Target, a bacterial DUF4143 domain-containing protein: MSYYRTPAGVEIDFIIETAKRRPGSDPRVVAVEVKRAERWDRAWEKALLSLSASAGVKVERMIGVYCGTRAYRFGDVQVWPVADFVKALYGGDVF

Starting binder, a nanobody (VHH): QVQLQESGGGLVQPGGSLRLSCAASGTISGDILMGWYRQAPGKERELVASIFLGEFPMYAESVEGRFTISRDNVKNTLYLQMNSLKPEDTAMYYCRDLFEGSWGQGTQVTVSS

Here is the predicted structure of the unmutated complex.
């Protein structure tokens, strides 16, 4: 398992490759977008969806993380409060 | 892989303060989710505080308002400021990279008259 934290100004905060790459197969990843806002804005899902549509990568999960209190599921994008995401990450439930 | 080194523990009177430090070295994984655990004699390790991306702290209810977790991005060092210490805070305190699962060696905090 390896990970990459994207540079400042990139819309996806980090990408986790969940398995070692096999010859001839696309990397499998979990993509996470983090926002400080207390209300989620659906426009922020754009980078996640764009990555998921890209050739050369298999996005297993798309997760938005924000500072509100409600979880949402917008199609294939899961949106979690920071506290819920951290608990899931701690428990091994993200990847 | 990240290497973690705790320091700052000691003996302190009730109501006192201590600041724990955890120097981290290694890969960027140590920046995603870091935390402080403690283990009192005869009890299981419990999460005391964590910080996500160095920006989003979370606390156990037992320490909310008394403890502050923070990270110095330049020094790559995690801190736990412990104020208003109580005898029940007596424990071995461990730094952990919760994303990678690495542990430090621990630093003892003892609160007693």
């Amino acid at each position: 398992m390896s990970y990459y934290r994207t540079p400042a100004g990139v819309e996806i905060d980090f990408i986790i490759e969940t398995a070692k790459r096999r010859p001839g197969s696309d990397p499998r990843v979990v993509a996470v977008e983090v926002k400080r806002a207390e209300r989620w804005d659906r426009a922020w899902e754009k980078a996640l969806l764009s990555l998921s549509a890209s050739a050369g990568v298999k996005v297993e999960r798309m997760i938005g993380v924000y500072c509100g209190t409600r979880a949402y599921r917008f199609g294939d994008v899961q949106v979690w409060p920071v506290a819920d995401f951290v608990k899931a990450l701690y428990g091994g439930d993200v990847f | 892989q990240v290497q973690l080194q705790e320091s700052g523990g000691g003996l302190v009177q009730p109501g006192g303060s201590l600041r724990l430090s955890c120097a981290a070295s290694g890969t960027i994984s140590g920046d995603i989710l870091m935390g402080w655990y403690r283990q009192a004699p005869g009890k299981e390790r419990e999460l005391v505080a964590s910080i996500f991306l160095g920006e989003f702290p979370m606390y156990a209810e037992s320490v909310e308002g008394r403890f502050t977790i923070s990270r110095d991005n330049v020094k790559n060092t995690l801190y736990l400021q412990m104020n208003s210490l109580k005898p029940e805070d007596t424990a071995m305190y461990y730094c952990r990279d919760l994303f990678e699962g690495s542990w430090g060696q621990g630093t003892q905090v003892t609160v007693s008259s």

The site is largely hydrophobic. A target helix presents Val82, Phe85, Val86, Leu89 and Tyr90, the strands add Phe14, Ile16 and Val34, and loops supply Tyr3, Arg36 and Phe95. In the starting complex, the binder's CDR1 lies against Tyr3, Phe14 and the helix. Its CDR2 spans strands and helix, with Glu55 forming a salt bridge to target Arg36, while CDR3 reaches Tyr3, Ile16, Leu89, Tyr90 and Phe95. Numbering is sequential along each chain, with no antibody scheme applied.

Nothing here is measured: all structures and effects on binding are model predictions. Each candidate is built on the best design so far, called the template, and compared with it.

Following S50L in CDR2, the complex shows impaired predicted binding. Binder Ser50 only grazes target Val86, and with leucine there the model cannot place the nanobody reliably. A larger nonpolar side chain looks compatible with this helix, but without a dependable structure the loss goes unexplained. The template keeps Ser50.

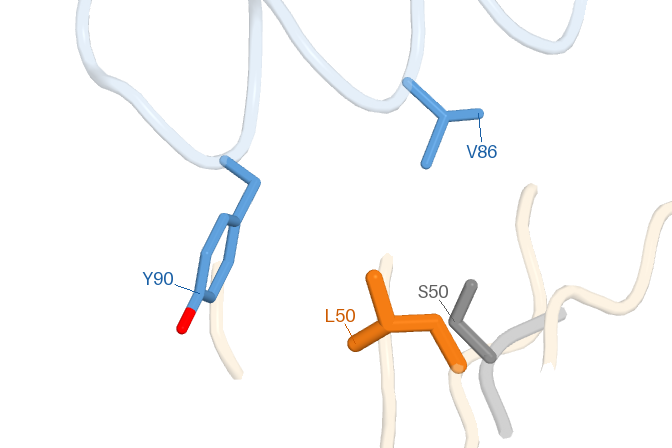
S50L beside target Val86 and Tyr90, with the old side chain gray, the new one orange and target residues blue. The close-ups each come from a single predicted structure, whose polar contacts are dashed; the text counts only contacts that most of the models share.

Against the target, the F99M form is predicted to perform better than the template. In CDR3, Phe99 contacts target Tyr3, Ile16, Leu89 and Phe95. Methionine keeps these except Ile16, and the neighboring binder Glu100 gains contact with Tyr3. A flexible nonpolar chain may settle among these residues more easily than a rigid ring. This candidate becomes the template.

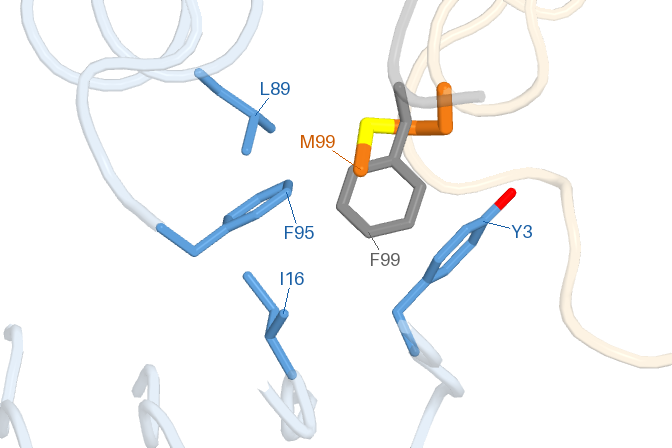
F99M among target Tyr3, Ile16, Leu89 and Phe95.

Scoring S50L on the Met99 template suggests poorer binding to the target. Here binder Ser50 has no persistent partner, whereas Leu50 reaches target Tyr90, and binder Met58 picks up target Lys87. Leucine against an aromatic ring is reasonable chemistry, so the added contacts do not account for the decline. The substitution is not retained.

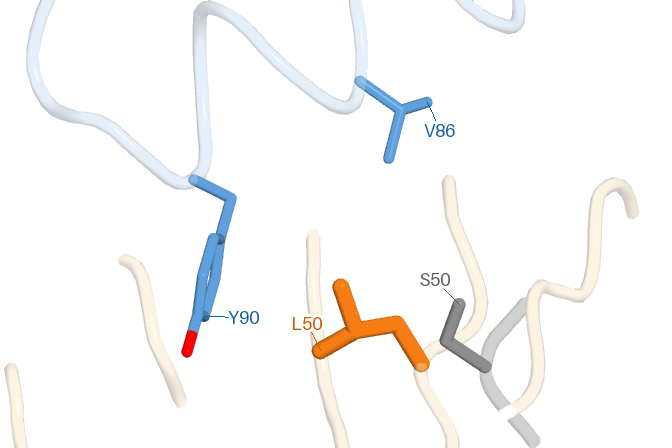
S50L with target Val86 and Tyr90.

The interaction made by the L33V variant is predicted to lose strength against the template. Leu33, in CDR1, now rests against target Tyr90, and the valine candidate yields no trustworthy binding mode. Valine is a carbon shorter and may fail to reach the hydrophobic surface. Leu33 stays.

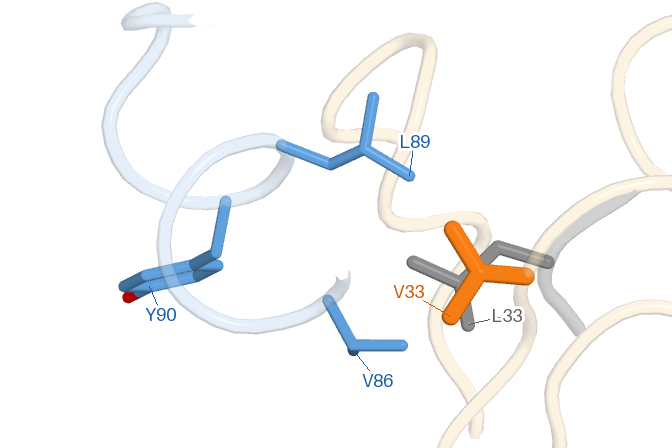
L33V near target Val86, Leu89 and Tyr90.

The computed outcome of S50L together with L98I is a more stable complex. Leu50 again reaches target Tyr90 where serine has no lasting contact, and binder Met58 again gains target Lys87. In CDR3, Ile98 touches Tyr90 just as Leu98 does. Since S50L alone does worse on this same template, L98I makes the difference in the presence of Leu50, although its effect alone is unknown. Perhaps the branching of isoleucine lets the two side chains fit better around the tyrosine. Both substitutions enter the template.

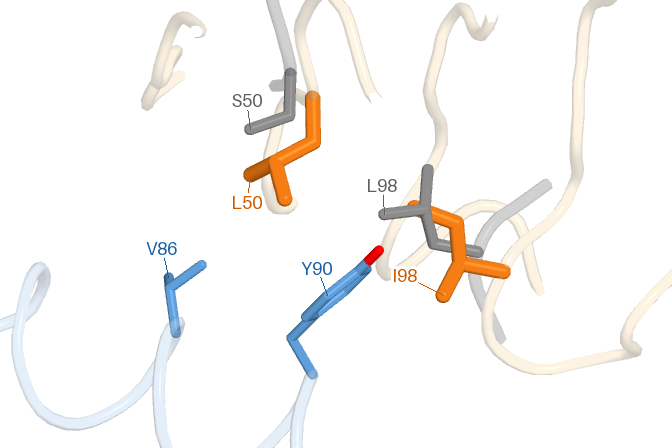
S50L and L98I with target Val86 and Tyr90.

Following L53K in CDR2, predicted binding is severely impaired. Binder Leu53 lies against target Arg5, Phe14 and Val34, and the lysine candidate has no reliable placement. A likely cost is bringing a positive charge onto nonpolar side chains and close to an arginine. The template is unchanged.

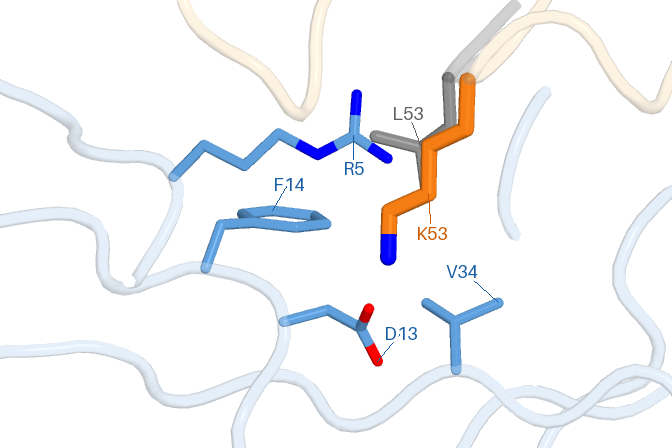
L53K laid onto the template's pose, with target Arg5, Asp13, Phe14 and Val34.

The form carrying L53M and I98L is expected to perform worse than the template. Met53 keeps the leucine's contacts with target Arg5, Phe14 and Val34 and adds Asp13, while position 98 stays against Tyr90. Restoring Leu98 recreates the pairing with Leu50 that fared poorly earlier, but methionine may also contribute, and this candidate cannot separate the two. Neither substitution is kept.

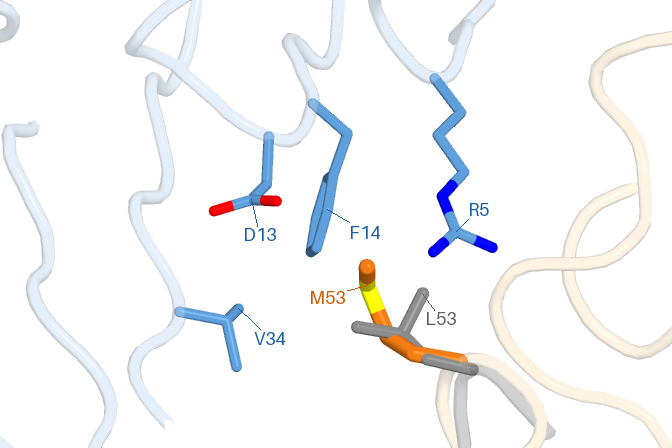
L53M with target Arg5, Asp13, Phe14 and Val34.

Scoring L50I with F56I, both in CDR2, suggests much poorer binding. In the template, Leu50 contacts target Tyr90, and Phe56 contacts target Cys67 and Val82. The candidate cannot be positioned with confidence. Both positions remain hydrophobic, which points to shape as the problem: isoleucine branches close to the backbone and lacks the broad face of phenylalanine. Either change could be responsible, and both are dropped.

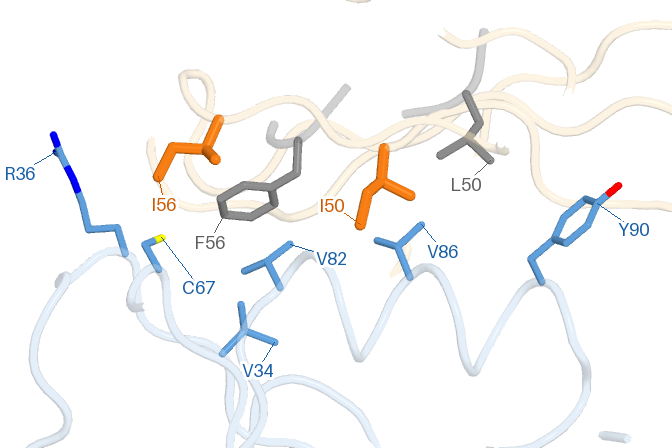
F56I and L50I with target Val34, Arg36, Cys67, Val82, Val86 and Tyr90.

The modelled interaction of the F52Y variant is far weaker than that of the template. Binder Phe52, in CDR2, sits at the center of the site among target Phe14, Val34, Val82, Phe85, Val86 and Leu89. With tyrosine, no convincing complex emerges. The only addition is a hydroxyl, which probably finds neither room nor a hydrogen-bond partner in this nonpolar pocket. Phe52 stays.

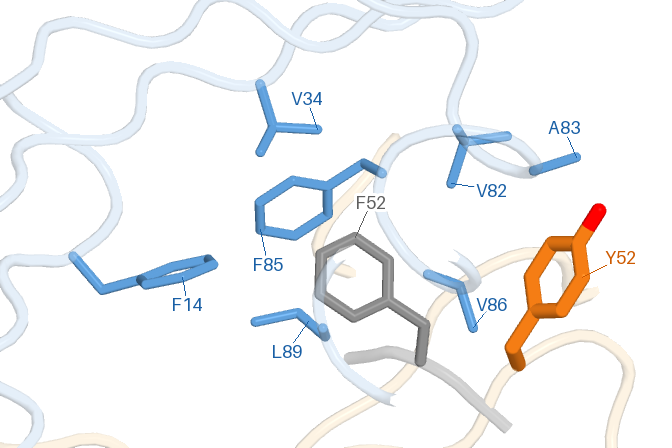
F52Y among target Phe14, Val34, Val82, Ala83, Phe85, Val86 and Leu89.

M58L, also in CDR2, is predicted to destabilize the complex. Binder Met58 lies across target Val86 and Lys87, whereas leucine retains only Lys87. The shorter, branched side chain may follow the helix surface less well, and it offers nothing to the lysine's charge. The template keeps Met58.

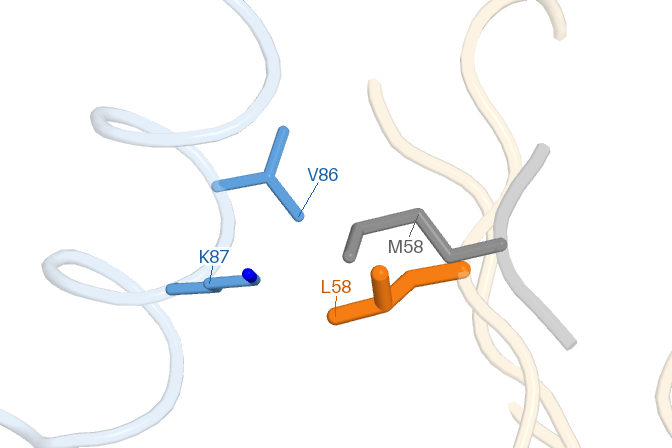
M58L beside target Val86 and Lys87.

Following L53E, the complex shows greatly impaired computed binding. The contacts of binder Leu53 with target Arg5, Phe14 and Val34 give way to an uncertain placement. Glutamate could in principle pair with Arg5, but it would also sit near target Asp13 and against nonpolar side chains. With lysine failing too, the position seems to disfavor charge of either sign. Leu53 is retained.

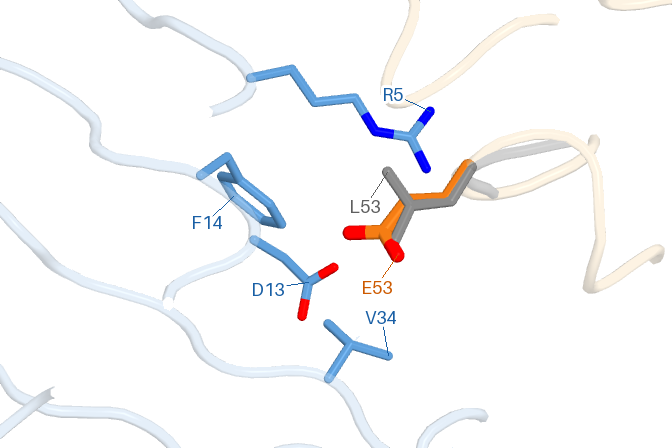
L53E laid onto the template's pose, with target Arg5, Asp13, Phe14 and Val34.

The M58E form is predicted to perform better against the target than the template does. Binder Glu58 gives up the methionine's contact with target Val86, keeps Lys87 and gains Tyr90. Leucine also loses Val86 and does worse, so the benefit plausibly comes from reaching Tyr90 or from placing a negative charge near the lysine, though no salt bridge is evident. This candidate becomes the template.

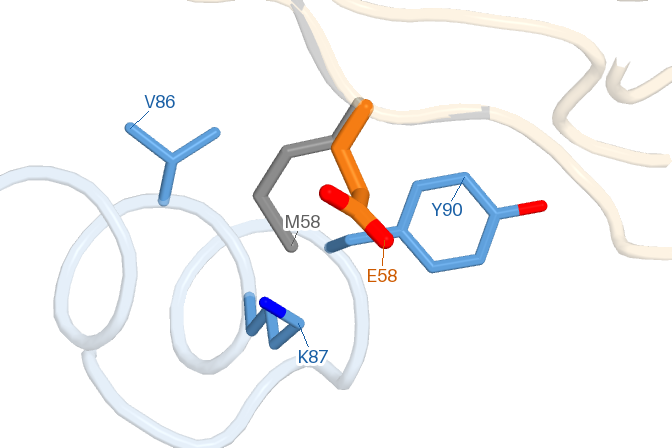
M58E with target Val86, Lys87 and Tyr90, the old binder laid onto the new pose.

Scoring E100T in CDR3 suggests essentially unchanged binding. Binder Glu100 has no consistent target contact in the current template, while threonine touches target Tyr3. Neither that contact nor removal of the charge makes a clear difference, as might be expected at the rim of an interface. Glu100 stays.

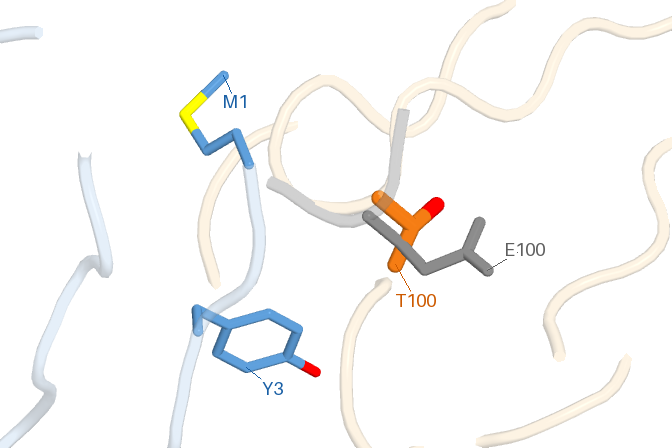
E100T near target Met1 and Tyr3.

The interaction made by the L50F variant loses predicted strength against the template. Binder Leu50 now contacts target Leu89 and Tyr90. Phenylalanine keeps both and adds Val86, and binder Leu53 gains a firmer contact with target Val34. The ring may be too bulky to sit comfortably against the helix, though the contacts themselves show no cause for the loss. Leu50 is kept.

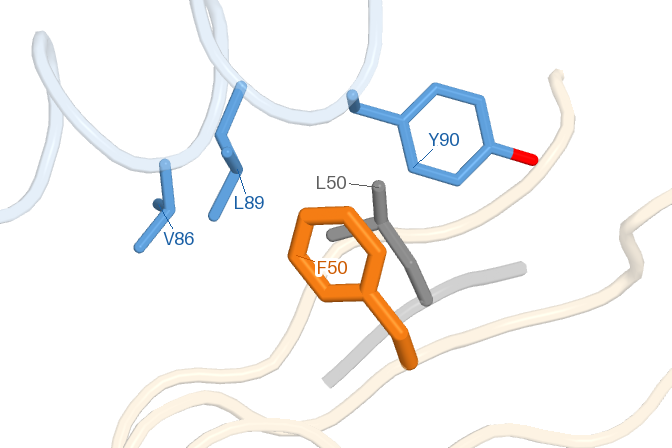
L50F against target Val86, Leu89 and Tyr90.

The modelled outcome of L53E on the Glu58 template is a strongly destabilized complex. Binder Leu53 only brushes target Val34 here, yet glutamate again leaves the binding mode unresolved. So light a contact does not explain so large a loss. The cost may lie in holding a charge near the hydrophobic patch, more than in losing the leucine. The template is unchanged.

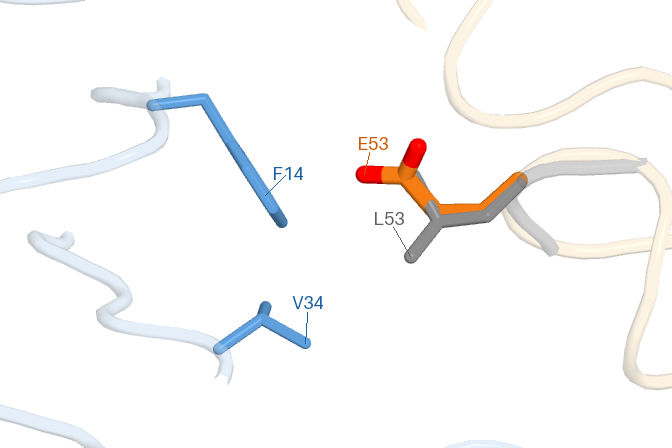
L53E laid onto the template's pose, with target Phe14 and Val34.

Following L33I in CDR1, predicted binding is about the same. Binder Leu33 now contacts target Leu89 and Phe95, and isoleucine preserves both. Given the poorer result with valine on an earlier template, side-chain size may matter more here than branching. The template retains Leu33.

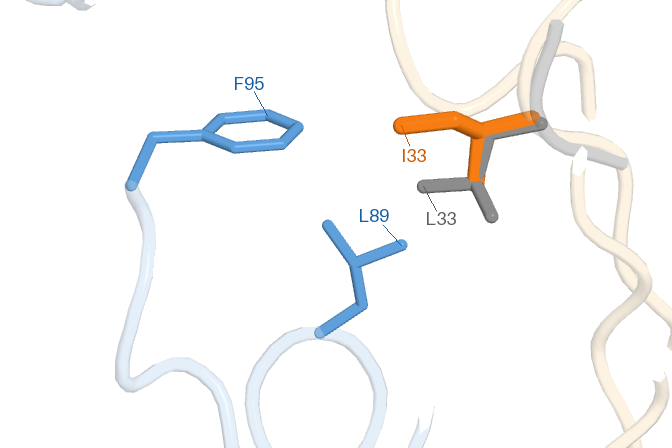
L33I beside target Leu89 and Phe95.

The best design overall carries S50L, M58E, L98I and F99M: QVQLQESGGGLVQPGGSLRLSCAASGTISGDILMGWYRQAPGKERELVALIFLGEFPEYAESVEGRFTISRDNVKNTLYLQMNSLKPEDTAMYYCRDIMEGSWGQGTQVTVSS

Its predicted binding is far better than that of the starting nanobody, and its modelled interface is moderately confident.

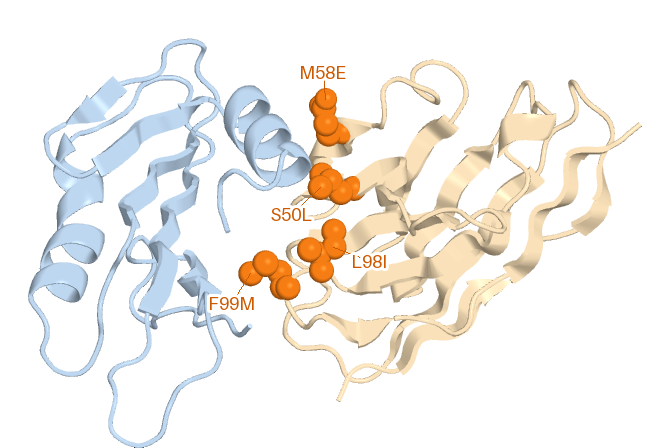
The whole final complex, with the target pale blue, the binder pale orange and side chains that differ from the start as orange spheres.

The predictions favor a hydrophobic center with charged residues at its edges. Binder Phe52 carries that center, against target Phe14, Val82, Phe85, Val86 and Leu89, and is best left without a hydroxyl. Leucine or isoleucine at binder position 33 covers target Leu89 and Phe95, and flexible Met99 is preferred over phenylalanine beside target Ile16 and Phe95. Binder Ser29 and Ile32 against target Tyr3, and Phe56 against target Val82, also contribute contacts, but none is tested alone.

Target Tyr90 is the other focus, contacted by binder Leu50 and Glu58 and held by backbone hydrogen bonds involving framework Leu47 and Ala60. Leu50 is favored only in company with Ile98, even though Ile98 is not among the final contacts. At the edges, glutamate suits position 58 beside target Lys87, binder Glu55 keeps its salt bridge to target Arg36, and position 100 accepts glutamate or threonine.

The predictions argue against either charge at binder position 53, tyrosine at 52, valine at 33, phenylalanine at 50, leucine at 58, and paired isoleucines at 50 and 56. Added contacts alone are a poor guide on this target, where fit and neighboring side chains appear to count for more.